User: How does this starting nanobody sit on its target, a BrnT family toxin from Rhodobacterales?

Target: MRFSWDEAKREAVLAKHGIDFVDILPMFAGRLLVIPSHRDEPRWLAIGMVDGLEYAVVFTRRGDELRLISARRAKRNERRHYHAHEP

Nanobody: DVQLVESGGGLVQAGGSLGLSCAASGTISSSDAMGWYRQAPGKQREMVATSVLGGITYYADSAKGRFTISRDNAKNTVYLQMNSLKPEDTAVYYCNYRARVTVTNSKDYWGQGTQVTVSS

The two are predicted to dock like this:
């Protein structure tokens, strides 16, 4: 699975949320809950886990890669939905 | 503690190819990111490519379609195959190991760097 991002956005997200895109990548090796993130743009929200905690990542699809836009701790309702959708 | 040893740099003409390798020793996990950054004179160090467990990779926009990162977890070694090299790829390339304690608390380890020079 291949990823990309804008470096300025990576720095902004790190400053705002304390999360580096590099450190969130392992989330995509596990189970994800993926839902539409924006009405008018092809953006998606992935909910998943790293080190026992739930995170929310906004991404777009660019060809065969995922482009990360934002990352943060998952909100309470998002964590609830994530665990309710276990297979 | 982590030690990183790069090799494979050198001088190559534009359009050529070059392979870099980096061997890590010490406490190494396959779930931690290993990859390559580069720094040209007068510029900030930038991430070029990184590899994390489960076949997860990142490439900078400038490297896509030309560079390939691969990782041998049994040898704690990461490789960067660079094809279709351009003069703007000229930089010191640094191997990086990123020890993640938590998503918000990571420590970077760096190699000494290897010079890549692409002549026109």
């Amino acid at each position: 699975m291949r990823f990309s991002w804008d470096e300025a956005k990576r720095e902004a997200v790190l400053a705002k949320h304390g999360i580096d895109f590099v450190d969130i990548l392992p989330m995509f090796a596990g189970r994800l809950l993926v839902i539409p993130s924006h009405r008018d743009e092809p953006r998606w929200l992935a909910i998943g886990m790293v080190d026992g905690l739930e995170y929310a990542v906004v991404f777009t699809r660019r060809g065969d890669e995922l482009r990360l836009i934002s990352a943060r701790r998952a909100k309470r309702n998002e964590r609830r939905h994530y665990h309710a959708h276990e297979p | 503690d982590v030690q990183l040893v790069e090799s494979g740099g050198g001088l190559v003409q534009a359009g050529g190819s070059l392979g870099l390798s980096c061997a890590a020793s010490g406490t190494i996990s396959s779930s931690d990111a290993m990859g390559w950054y580069r720094q040209a004179p007068g510029k900030q160090r930038e991430m070029v490519a990184t590899s994390v467990l489960g076949g997860i990779t990142y490439y900078a926009d400038s490297a896509k379609g030309r560079f390939t990162i691969s990782r041998d977890n049994a040898k704690n070694t990461v490789y960067l195959q660079m094809n279709s090299l351009k003069p703007e790829d000229t930089a010191v390339y640094y191997c990086n190991y990123r020890a993640r304690v938590t998503v918000t608390n990571s420590k970077d380890y760096w190699g000494q760097g290897t010079q890549v020079t692409v002549s026109s």

Reply: Every structure and binding effect here is computed rather than measured, and numbering is sequential along each chain, not by an antibody scheme.

CDR2 runs along the target's first strand, with backbone hydrogen bonds from G55, T57 and Y59 to target M1 and F3. In CDR3, R98 forms salt bridges with target D20 and D23, R100 pairs with target D51, and V103 rests against target I19, I24, V50 and Y55. From the framework, M47 touches target W5 and V22, while D61 and K64 pair with target R67 and E65.

User: The first round is S106R in CDR3, where the serine hydrogen-bonds to target D23. What happens?

Reply: Predicted affinity increases, making this the running best. R106 packs against target D23, forms a salt bridge with it and hydrogen-bonds to the backbone of target G18. The added charge and reach probably outweigh the contacts that binder Y58 and R98 give up.

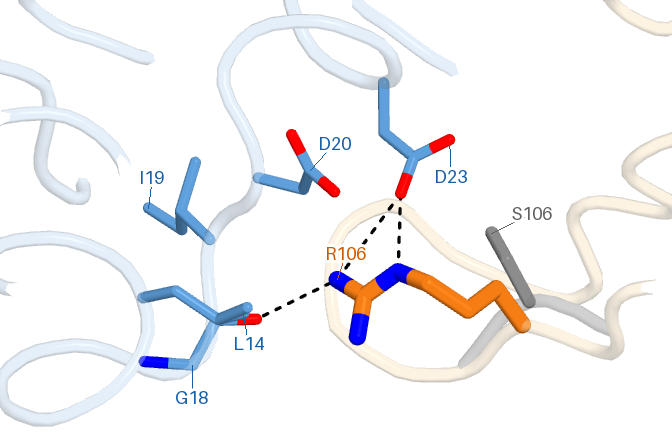
S106R beside target G18 and D23, with the old side chain gray, the new one orange and target residues blue. Throughout, dashed lines are the polar contacts of just the one model drawn; the text counts only contacts that most of the models share.

User: What about R98N? That arginine pairs with target D20 and D23, but also sits near the like-charged target R10.

Reply: Predicted affinity decreases sharply, and no reliable binding pose emerges. Asparagine is short and neutral, so losing the salt bridges likely costs more than relieving the repulsion gains.

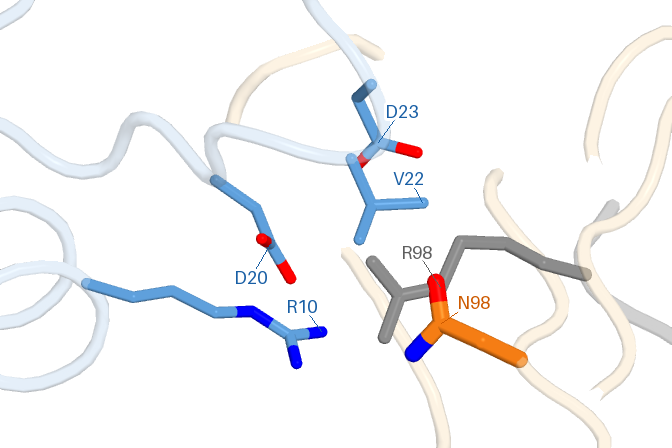
R98N near target R10, D20 and D23.

User: And G55R/I56T/Y58F in CDR2? G55 bonds to the backbone of target M1, I56 touches target F3, L25 and A29, and Y58 lies against target S4 and W5.

Reply: The set is computed to be unfavorable. R55 only grazes M1, without the backbone bond, and T56 no longer reaches A29, while F58 keeps the tyrosine's packing. Looser strand pairing or a more polar residue on a hydrophobic patch could be responsible.

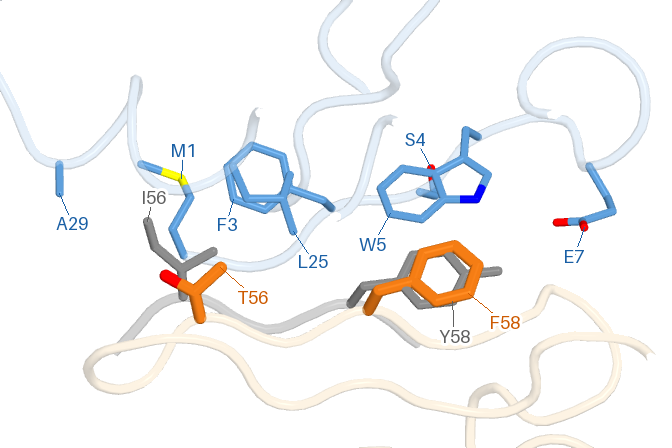
I56T and Y58F with target F3, S4, W5, L25 and A29.

User: How does G55Y/T104P/R106N fare? G55 bonds to target M1, T104 touches target G18, and R106 engages target G18 and D23.

Reply: There is a large decrease in predicted affinity. Binder Y55 and P104 keep the old contacts, but N106 trades the salt bridge for a hydrogen bond to D23 and loses G18. The pose shifts, with binder V103 leaving target I19 and I24, and R100 no longer packing on target D23. The lost charge or a proline-constrained loop may contribute, though neither is isolated.

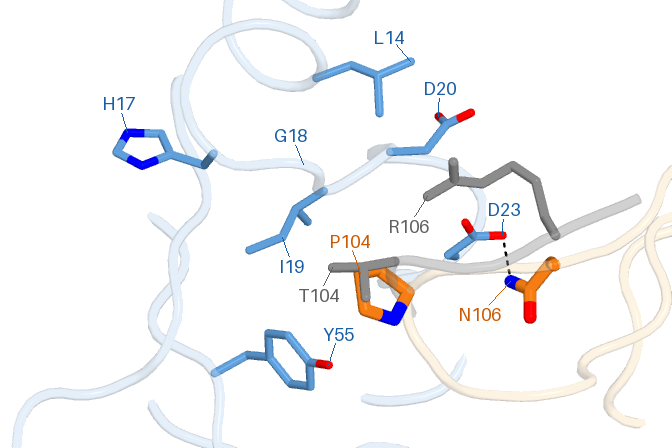
R106N and T104P near target G18, I19 and D23.

User: What does R98Y do, in place of the arginine bridging target D20 and D23?

Reply: It is computed to be strongly unfavorable, leaving the nanobody without a dependable placement. Tyrosine offers length and a hydroxyl, but these apparently cannot replace a positive charge.

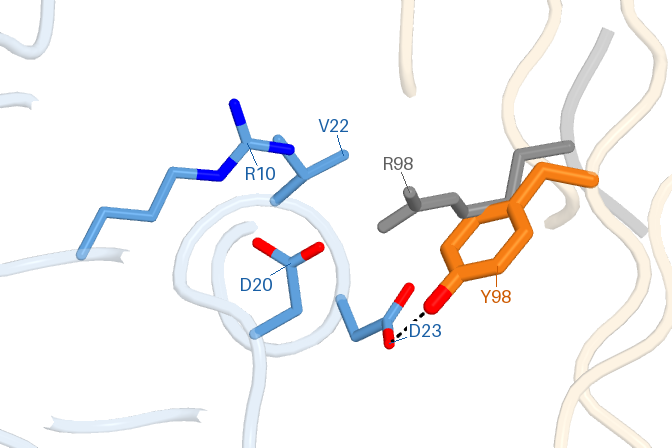
R98Y among target R10, D20, V22 and D23.

User: And R106L, replacing the arginine that contacts target D23 and the G18 backbone?

Reply: Predicted affinity decreases steeply, and the binding mode becomes uncertain. Leucine's side chain can form neither a salt bridge nor a hydrogen bond, which would leave the aspartate beside a nonpolar group.

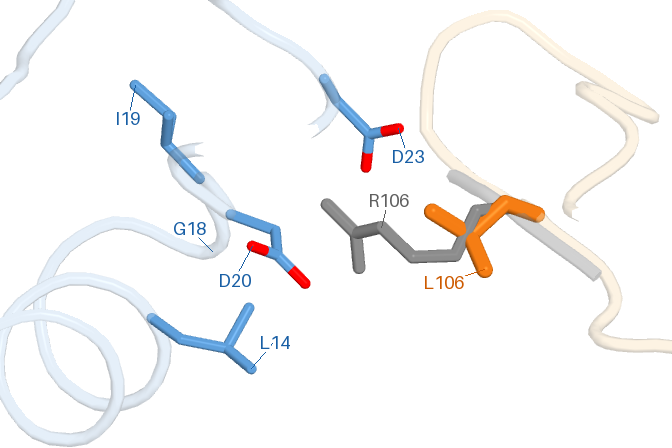
R106L laid onto the earlier design's pose, near target G18 and D23.

User: Next is G55F/Y58H/R100L. G55 bonds to target M1, Y58 packs against target S4 and W5, and R100 touches target D23 and pairs with target D51.

Reply: Together they are computed to be very unfavorable, with no trustworthy pose. Leucine cannot keep the D51 salt bridge, which is one plausible cause, but the CDR2 mutations may matter too.

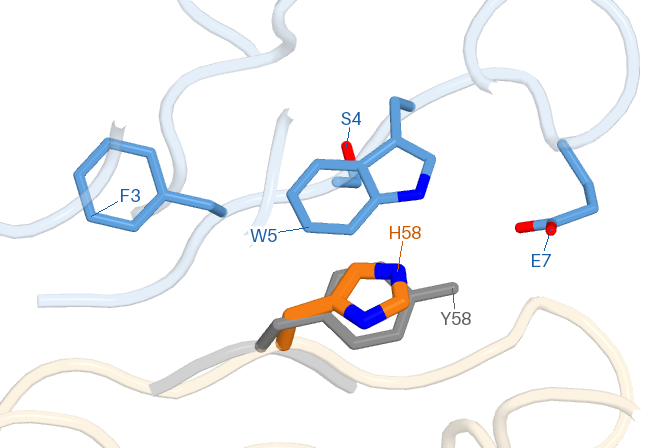
Y58H beside target F3, S4, W5 and E7.

User: What of V52P/R98V? V52 in CDR2 rests on target L25 and P26, and R98 pairs with target D20 and D23.

Reply: Predicted affinity decreases greatly, and the complex is not modelled with confidence. The other replacements of R98 behave this way alone, so losing its charge may be enough. The proline's own effect is unknown.

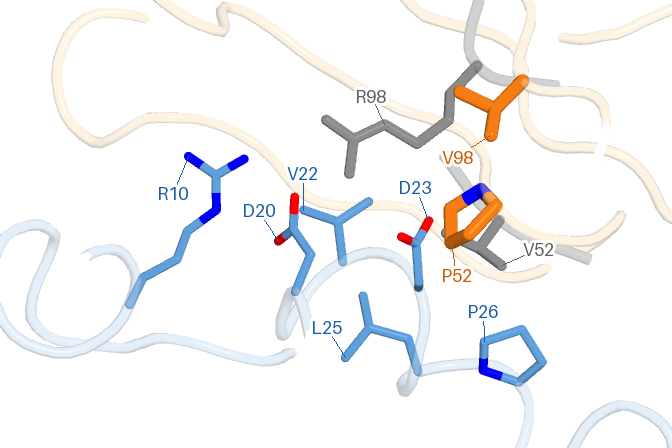
V52P and R98V with target D20, D23, L25 and P26.

User: How about R106Y, at the arginine linking target G18 and D23?

Reply: This is computed to be highly unfavorable, with no convincing pose. The starting serine is also neutral yet holds a pose, so the ring's bulk or geometry probably adds to the cost of losing the charge.

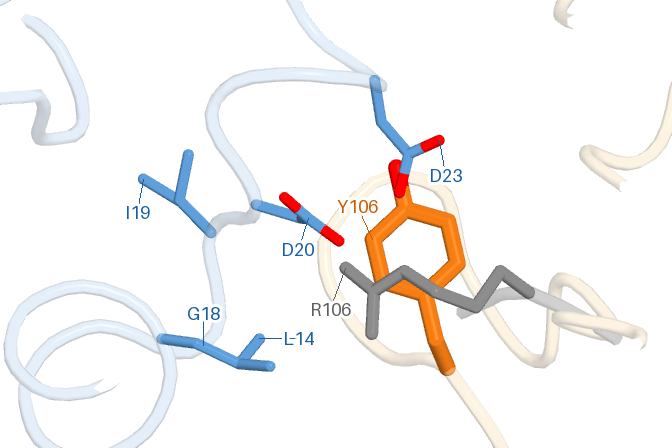
R106Y near target G18, D20 and D23.

User: And R98F, putting a plain aromatic ring where arginine meets target D20 and D23?

Reply: Again predicted affinity decreases sharply and the placement is unresolved. Polar, branched and aromatic replacements all share this result, which points to a need for charge at 98.

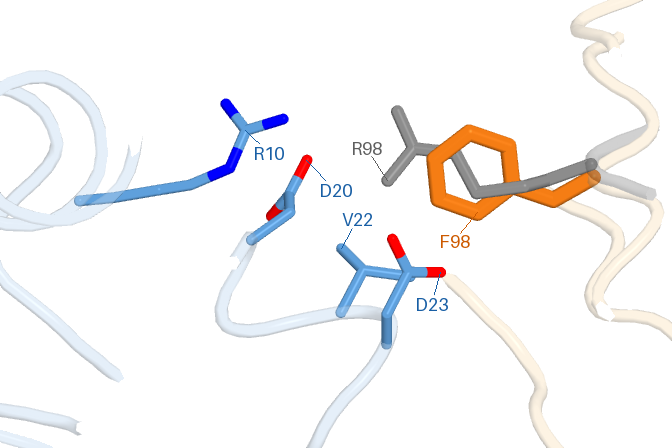
R98F laid onto the earlier design's pose, near target R10, D20 and D23.

User: What happens with T57I in CDR2? The threonine's backbone hydrogen-bonds to target M1 and F3.

Reply: The mutation is computed to be favorable and joins S106R in the running best. I57 keeps the same backbone bonds, while binder I56 loses touch with target A29. Isoleucine suits β-strands, but the contacts themselves don't explain the gain.

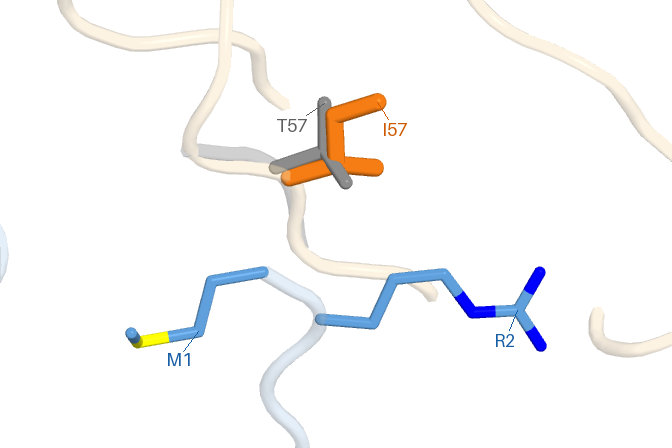
T57I beside target M1 and R2.

User: Then V52T/G55D/T104F? At this point V52 touches target P26, G55 bonds to target M1, and T104 touches target G18.

Reply: Predicted affinity increases, and all three mutations are carried forward. F104 spreads across target G18, I19, Y55 and R73. D55 keeps the backbone bond, T52 hardly meets P26, and binder M47 and L53 lose their packing on target W5 and P26, respectively. The ring's broader contact is an appealing explanation, but it is not tested alone.

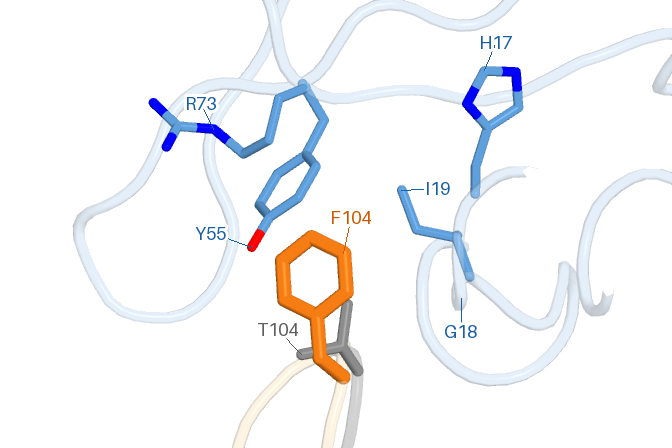
T104F with target G18, I19, Y55 and R73.

User: What about R100K, where the arginine packs on target D23 and pairs with target D51?

Reply: Predicted affinity decreases, so R100 stays. K100 keeps both the packing and the salt bridge, leaving no clear cause in the contacts. Arginine's flat, broad charged group may simply fit better.

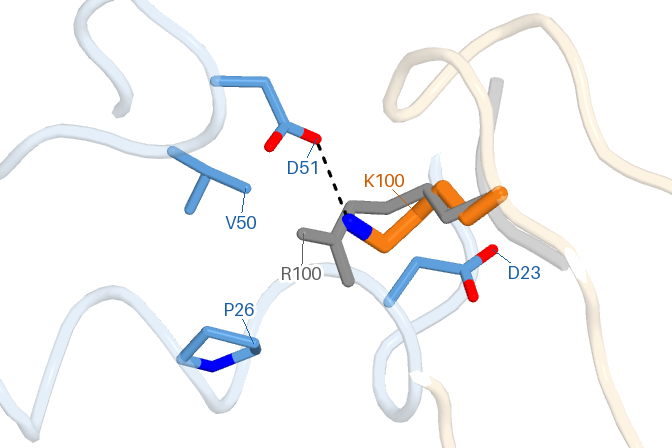
R100K near target D23, V50 and D51.

User: And I57W/F104N? I57 bonds to the backbone of target M1 and F3, and F104 covers target G18, I19, Y55 and R73.

Reply: The pair is computed to be strongly unfavorable. W57 retains the backbone bonds and adds packing on target R2, and binder L53 and R106 regain packing on target P26 and D23, respectively. N104, however, only hydrogen-bonds to the G18 backbone. Losing the aromatic packing is the likelier cause, though the tryptophan could share the blame.

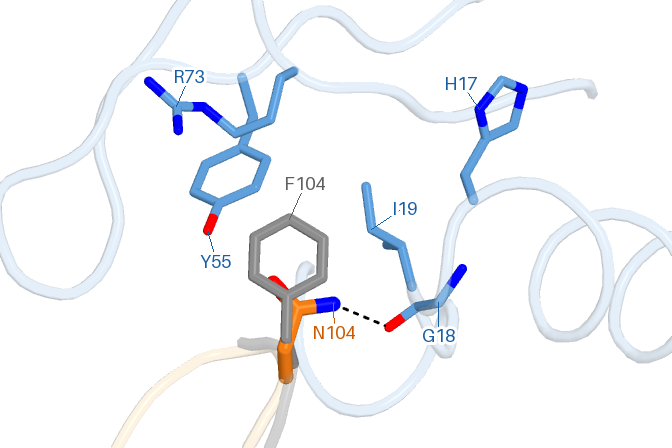
F104N with target G18, I19, Y55 and R73.

User: How does L53R/I56L in CDR2 do? L53 just brushes target A29, while I56 now contacts target F3, L25 and A29.

Reply: Predicted affinity increases, and this becomes the running best. R53 is likewise only marginally in touch with A29, and L56 keeps F3 and L25 but not A29. With no contact gained, the reason is unclear. Threonine at 56 touches those same residues in an unfavorable set, which tentatively suggests that hydrophobic character matters more than reaching A29.

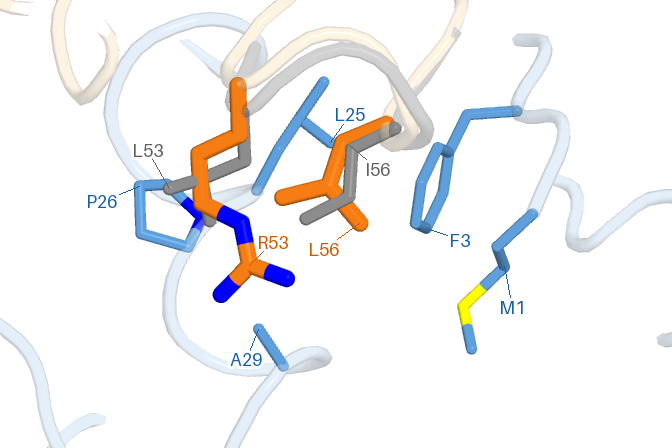
I56L and L53R near target F3, L25, P26 and A29.

User: What about R106K? The arginine pairs with target D23 and hydrogen-bonds to the backbone of target G18.

Reply: Predicted affinity is essentially unchanged, and the running best keeps R106. K106 preserves the salt bridge and packs on D23, but the G18 bond goes, as does binder V103's contact with target I24. Charge therefore seems more important here than that hydrogen bond.

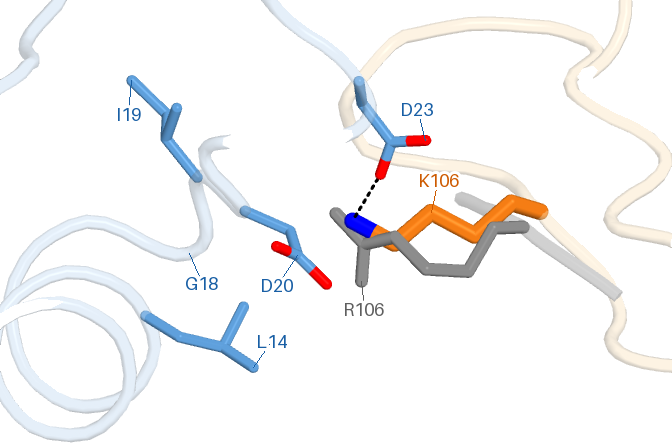
R106K beside target G18, D20 and D23.

User: Which design is best overall?

Reply: It carries V52T/L53R/G55D/I56L/T57I/T104F/S106R. Its predicted affinity is far higher than the starting design's, and its interface is modelled with confidence.

Final nanobody: DVQLVESGGGLVQAGGSLGLSCAASGTISSSDAMGWYRQAPGKQREMVATSTRGDLIYYADSAKGRFTISRDNAKNTVYLQMNSLKPEDTAVYYCNYRARVTVFNRKDYWGQGTQVTVSS

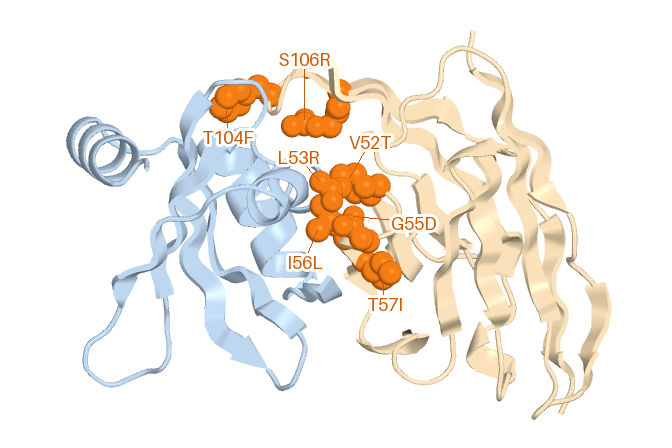
The whole final complex, with the target pale blue, the binder pale orange and side chains that differ from the start as orange spheres.

User: So what does this target want from a binder?

Reply: The predictions favor positive CDR3 side chains facing the target's aspartates: arginine at 98 for D20 and D23, arginine over lysine at 100 for D51, and either one at 106 for D23. Beside these, the best design sets V103 against target I19, I24, V50 and Y55, and an aromatic ring at 104 over target G18, I19, Y55 and R73, though the ring's benefit is inferred from combined mutations.

In CDR2, the predictions favor keeping the backbone pairing of 55 and 57 with target M1 and F3, with isoleucine preferred to threonine at 57. A hydrophobic residue at 56 covers target F3 and L25, and Y58 lies against target S4 and W5.

The clearest things to avoid are neutral replacements at 98 and leucine or tyrosine at 106. More tentatively, the predictions also disfavor bulky residues at 55, leucine at 100, and proline or asparagine at 104, each seen only alongside other mutations.